Side-chain changes in a minibinder against DcrB

The target was the inner membrane lipoprotein DcrB from Enterobacterales.

Target sequence: MRKFIRYLSVGLLVIGLAACDQKKDNTSDTHSAAASQQAAQTITLPGGKLSFTLPSGMSDQTGKLGTTTNNMHVYANSNGQQAVIVIVGSATNDGLDVLTQRLEDQQRNRDPQLQVVSDKAITLSGQPAQQLDTVISAKNQTNWSTVVMTKVDGKLVTLQISLPADNQAQSQTIAEDIVKTITLN

Starting binder sequence: SAAERAEQRETIRALKRKVRRLERRLERGEPNQEKIRNWYILHQQALDFAAFVIGIPKDDVDDGGDDD

Predicted starting complex, target first:
Amino acid sequence: MRKFIRYLSVGLLVIGLAACDQKKDNTSDTHSAAASQQAAQTITLPGGKLSFTLPSGMSDQTGKLGTTTNNMHVYANSNGQQAVIVIVGSATNDGLDVLTQRLEDQQRNRDPQLQVVSDKAITLSGQPAQQLDTVISAKNQTNWSTVVMTKVDGKLVTLQISLPADNQAQSQTIAEDIVKTITLN
Amino acid sequence: SAAERAEQRETIRALKRKVRRLERRLERGEPNQEKIRNWYILHQQALDFAAFVIGIPKDDVDDGGDDD
Repeated sequence: MRKFIRYLSVGLLVIGLAACDQKKDNTSDTHSAAASQQAAQTITLPGGKLSFTLPSGMSDQTGKLGTTTNNMHVYANSNGQQAVIVIVGSATNDGLDVLTQRLEDQQRNRDPQLQVVSDKAITLSGQPAQQLDTVISAKNQTNWSTVVMTKVDGKLVTLQISLPADNQAQSQTIAEDIVKTITLN
Repeated sequence: SAAERAEQRETIRALKRKVRRLERRLERGEPNQEKIRNWYILHQQALDFAAFVIGIPKDDVDDGGDDD
């Protein structure tokens, strides 16, 4: 479940979203109920250049990767089946269309039976981006993958959403809901 | 910058080491195999995407495999 971070939950964590309930033995009753529910959180990356809404049940897991770099941010649920991975890369003059084709080629090299569900140009806060939706297998496990690719200050930035593929329509809906929340500043 | 490139290479190196450790935990039959497999797949995905986005081939980064 959500490990908690200094995001807005604090306003209510303990106490929550709303009217504090400490009047009628209230503190304990409301406190426990409020503490057990996780809300979606807005994530803003260092530098403030990209934000998105993290679904409830996910938390920052970057430390579990054994790295402390500022270039990669990993969010996942407790069992690791759902993840959002954001990577800030190097400056590049290559167009998004070329980069998207390379990414698709790399995914096809990993899974020769890669299923490309969608490859489309999108706009994030008025800036060009590309979205590649695939179904890809690794280690006898099949995943839904949505990768949103854009440039921020000339640097390639990707946000990948990895979800189970056993219900593709549900995973597609979850991924689209996250993509709709991406903003670039 | 040279410092940024060094950090990028360390990211890939650290991911390669973690992937190898998770694979060994699976091979040893540690409890919670399904969860360990999920994290193995997640770290492998992170490594592949980090190498792609940063532009450093995984094979160009020695992960110190002999340390384990």

All structures and outcomes described here were predicted by computation, and none was checked by experiment.

The first mutant combined K18->W/A46->V. In the binder's first helix, K18 hydrogen-bonded to the backbone of target K64, while A46 in the second helix only grazed target L65, M72, I85 and I87. Predicted binding was essentially unchanged, so the starting design remained the incumbent, the best so far and the basis for the next mutant. W18 lay against target L65 and G66, and V46 against V74 and I85. The added packing may have been offset by hydrogen bonds lost along the first helix.

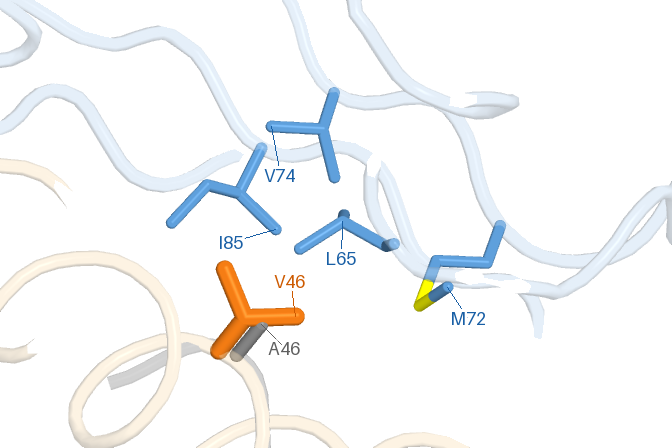
A46->V beside target L65, M72, V74 and I85, with the old side chain gray, the new one orange and target residues blue. Here and below, any dashes link polar atoms that lie close in one sampled model; the discussion ignores those that don't recur across predictions.

V53->W enlarged a second-helix residue that nestled against target I87, L156 and T158. The mutant ranked lower. The tryptophan reached target L99, kept L156 and made a backbone hydrogen bond to S90, but gave up I87 and T158, while binder F52 lost target L103. The indole was probably too large for the space that valine occupied.

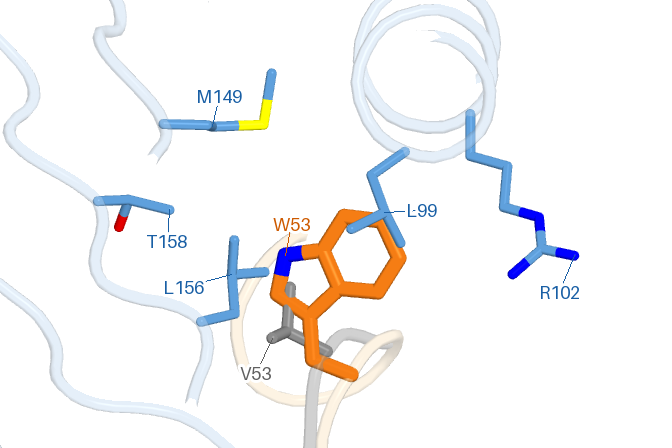
V53->W among target L99, R102, M149, L156 and T158, with the old binder overlaid on the new pose.

T11->Y/Q45->I replaced a polar residue in each helix: T11 hydrogen-bonded to target T69, and Q45 to target S162. The predicted effect was neutral. Y11 spread over target T67, T69 and M72, whereas I45 made little contact and binder E4 lost its salt bridge to target K155. Aromatic packing perhaps made up for the missing polar interactions.

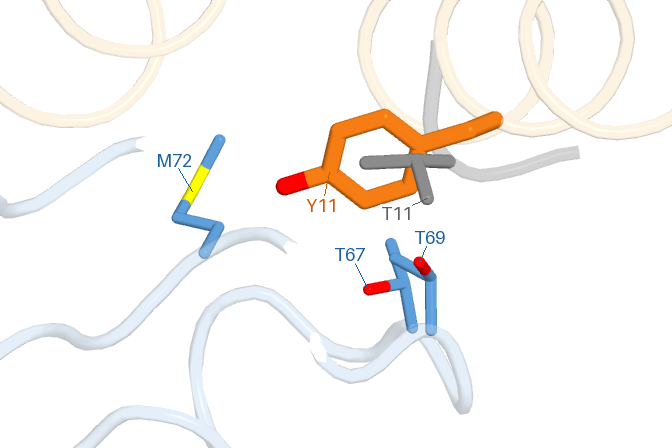
T11->Y with target T67, T69 and M72.

In L15->W/Q45->Y, the same glutamine was changed along with a first-helix leucine that rested on target L65 and M72. Predicted affinity fell. W15 kept those partners and added target V74, and Y45 met target I136, A138 and N143, hydrogen-bonding to the A138 backbone. These richer contacts did not explain the decline. Crowding by either ring was possible, but neither change was tried alone.

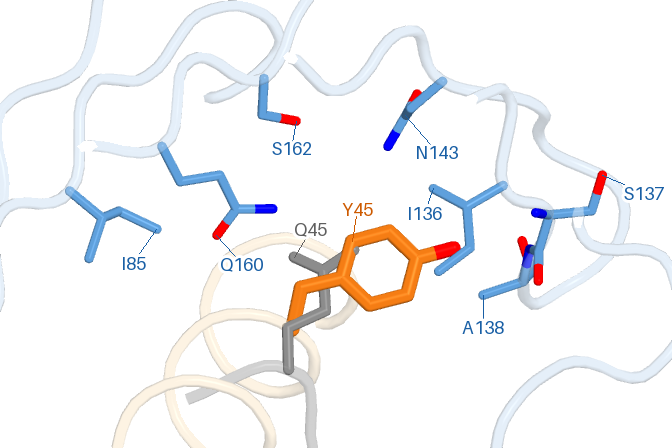
Q45->Y with target residues including I136, A138, N143 and S162.

E7->I/F52->T altered both helices. E7 touched target T69 and hydrogen-bonded to the N70 backbone, and F52 leaned on a target helix at R102, L103 and Q106. This mutant ranked about level with the incumbent. I7 still met target T69 and T52 still met R102 and L103, which suggested that partial contact could suffice at these sites.

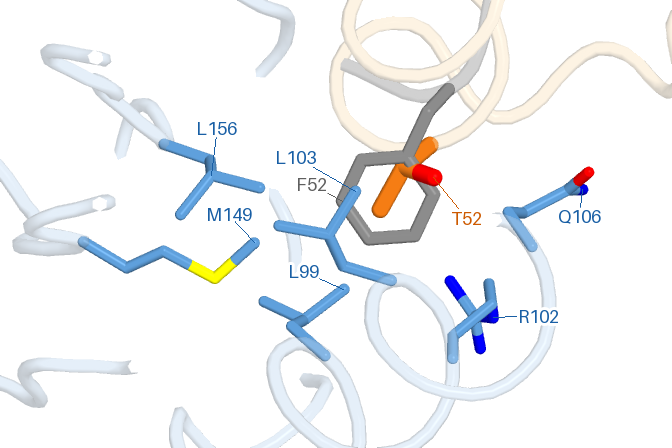
F52->T with target L99, R102, L103, Q106, M149 and L156.

N38->Q lengthened a second-helix amide that hydrogen-bonded to the backbone of target N79 and lay against G80. Predicted affinity held steady. Q38 instead contacted target Q81 and hydrogen-bonded to Q141, apparently an even exchange of polar partners.

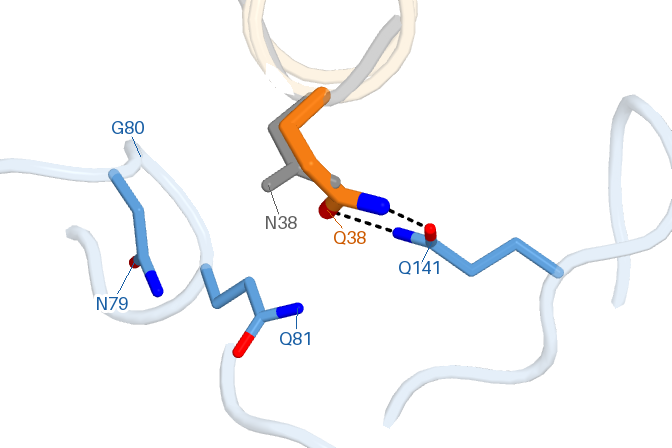
N38->Q with target N79, G80, Q81 and Q141.

R5->V/E7->F put hydrophobic residues early in the first helix, where R5 brushed target S90 and E7 engaged target T69 and N70. There was no appreciable change in predicted binding. Neither new residue held a lasting contact with DcrB, implying that the original side chains contributed little.

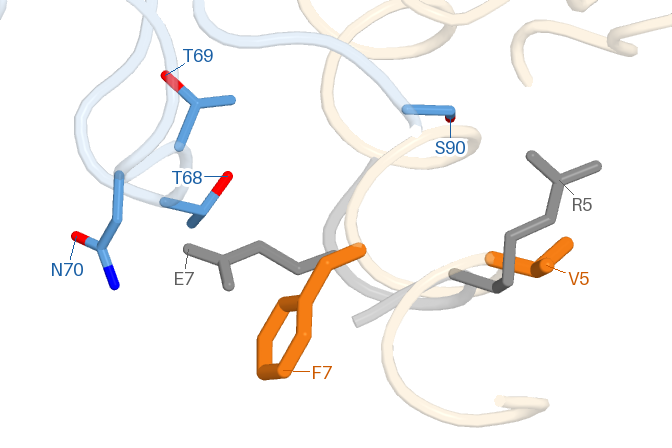
R5->V/E7->F with target T68, T69, N70 and S90.

N38->Y/Y40->Q changed the asparagine beside target N79 and G80, together with a second-helix tyrosine lying against target K139. The ranking stayed about the same. Y38 contacted target N79, Q81 and Q141, with a hydrogen bond to Q81, and Q40 retained K139. These polar surroundings seemed able to accept either an amide or a phenol.

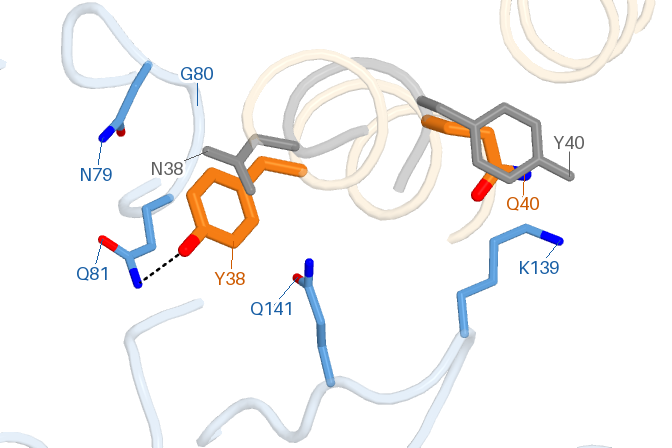
N38->Y/Y40->Q with target N79, G80, Q81, K139 and Q141.

I54->F changed a residue late in the second helix whose only steady interaction was a hydrogen bond from its backbone to target S90. Predicted binding was greatly improved, and this mutant became the incumbent. The hydrogen bond was gone, but the ring settled against target N71, I87 and G89, and binder F49 gained contact with target I87 and T158. Phenylalanine probably covered a surface that isoleucine had left unused, helped by the room that a glycine such as G89 leaves for a flat ring.

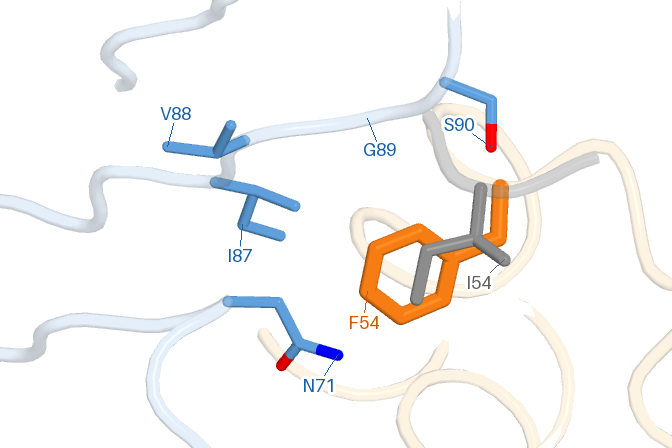
I54->F with target N71, I87, V88, G89 and S90.

With F54 in place, E7->H replaced a glutamate that touched target T69 and bonded through its own backbone to target N71. Predicted binding was about the same as the new incumbent's. Histidine preserved both interactions, and neither appeared to need a negative charge.

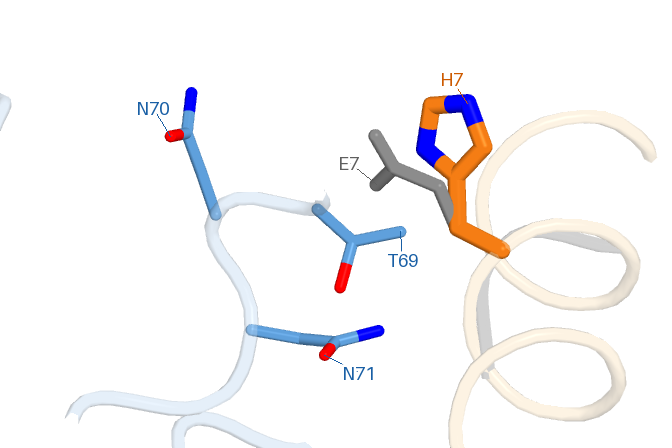
E7->H with target T69, N70 and N71.

Q8->N/F49->W shortened a first-helix glutamine that hydrogen-bonded to target S90 and enlarged a second-helix phenylalanine seated on target I87, V147, T158 and Q160. The predicted effect was negative. N8 lost the bond to S90, and binder T11 lost its bonds to target T69 and N71. W49 traded target I87 and T158 for L103 and Q107 and hydrogen-bonded to Q160. The shorter amide, the bulkier ring or both may have loosened the first helix's hold.

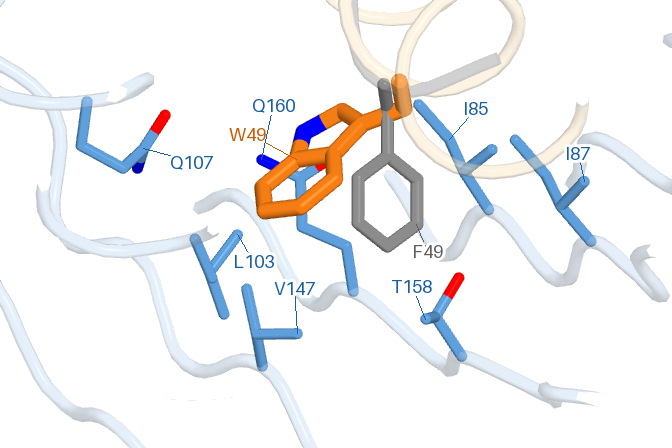
F49->W with target I85, I87, L103, Q107, V147, T158 and Q160.

H43->A/K58->I removed a second-helix histidine that rested on target L65 and a loop lysine with no lasting contact in the incumbent. Predicted affinity rose, and both changes were carried forward alongside F54. A43 only skimmed L65, as I58 did target R110, so direct packing offered little explanation. Elsewhere, binder E23 gained a salt bridge to target K139. Removing a positive charge that had lain near R110 in the starting design might have helped, but the effects of the two changes could not be separated.

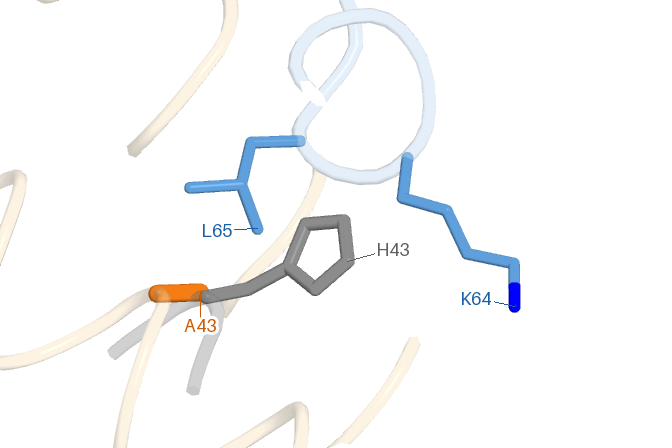
H43->A with target K64 and L65.

N32->G fell in the loop between the binder's helices, where the asparagine had no regular partner on DcrB. The mutant ranked alongside the incumbent. Glycine made no steady contact either and the interface was undisturbed, as might be expected away from the binding face.

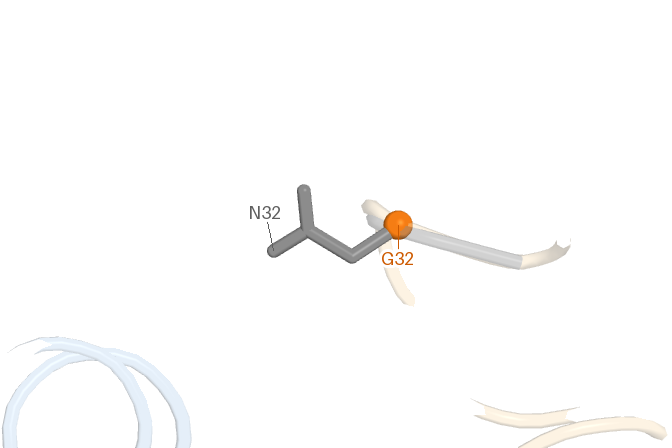
N32->G, with the old binder overlaid on the new pose and no target residue near enough to draw.

A43->D placed a charge where the incumbent's alanine lightly touched target L65. Predicted affinity hardly moved. The aspartate did not engage the target, suggesting that this position was peripheral enough to tolerate a small acidic group.

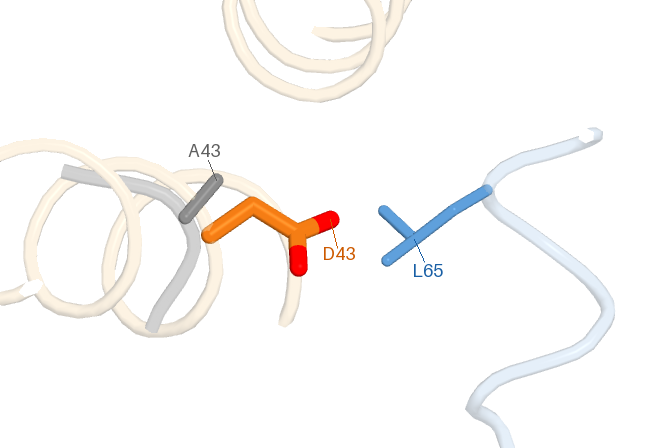
A43->D with target L65.

E4->L/E7->Q removed negative charges from the first helix, where E4 formed a salt bridge with target K155 and E7 contacted target T69, N70 and N71. The net predicted effect was negligible. L4 merely grazed target S90, and Q7 kept only its backbone bond to N71. The salt bridge thus seemed dispensable, as solvent-exposed ion pairs often are.

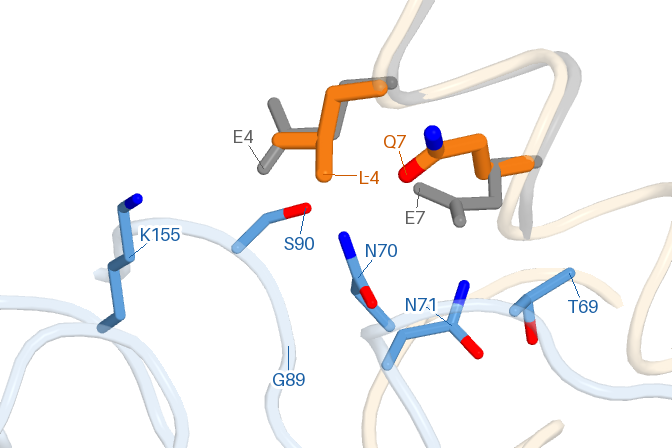
E4->L/E7->Q with target T69, N70, N71, G89, S90 and K155.

K18->E/Q45->I reversed the charge of a lysine that bonded to the backbone of target K64 and lay on L65, and replaced a glutamine that now touched target I136 and hydrogen-bonded to Q160. Predicted binding was effectively unchanged. E18 still lay on L65, while I45 made only slight contact with target I85, Q160 and S162. The lost hydrogen bonds were probably worth little more than bonds to water.

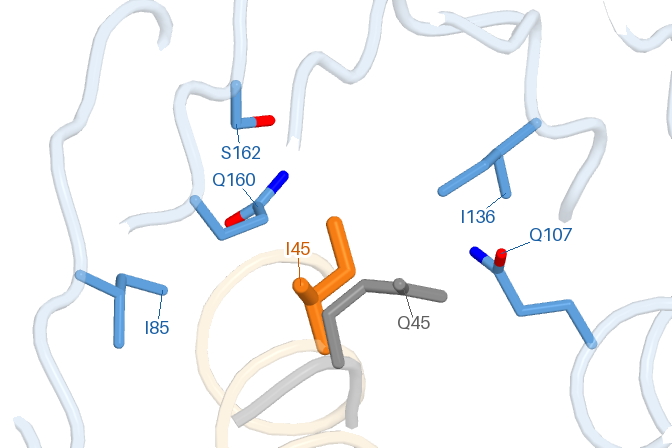
Q45->I with target I85, Q107, I136, Q160 and S162.

The best design overall carried H43->A/I54->F/K58->I. It ranked far higher than the starting design, and its interface was predicted with confidence.

Final binder sequence: SAAERAEQRETIRALKRKVRRLERRLERGEPNQEKIRNWYILAQQALDFAAFVFGIPIDDVDDGGDDD

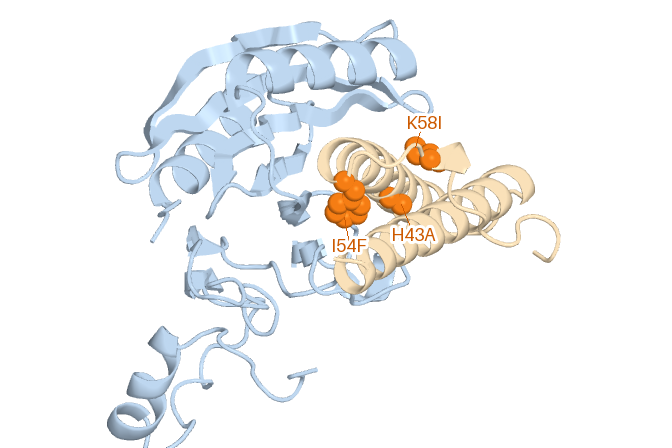
The final complex, with the target pale blue, the binder pale orange and the side chains that differ from the start as orange spheres.

The predictions favored a binder whose second helix laid well-fitted hydrophobic side chains across the DcrB strands and adjoining helix. The clearest preference was for phenylalanine over isoleucine at binder position 54, against target N71, I87 and G89. Beside it, a compact V53 suited target I87, L156 and T158, F49 covered target L103, V147 and Q160, and F52 met the target helix, although threonine was tolerated there in a paired change. Binder W39 and L42, never varied, extended the interface around target A76, G80 and A83, and L15 covered target L65 and M72. Near target R110, the favored design kept the binder's D48 salt bridge and had an uncharged residue at 58, introduced together with a small residue at 43.

Binder positions 4, 7, 18, 38 and 40 accepted different side chains with little predicted consequence. What the predictions disfavored was extra bulk at sites already in contact: tryptophan at 53 and, less certainly because they came in paired changes, tryptophan at 15 or 49 and tyrosine at 45. Shortening Q8 carried the same uncertain warning.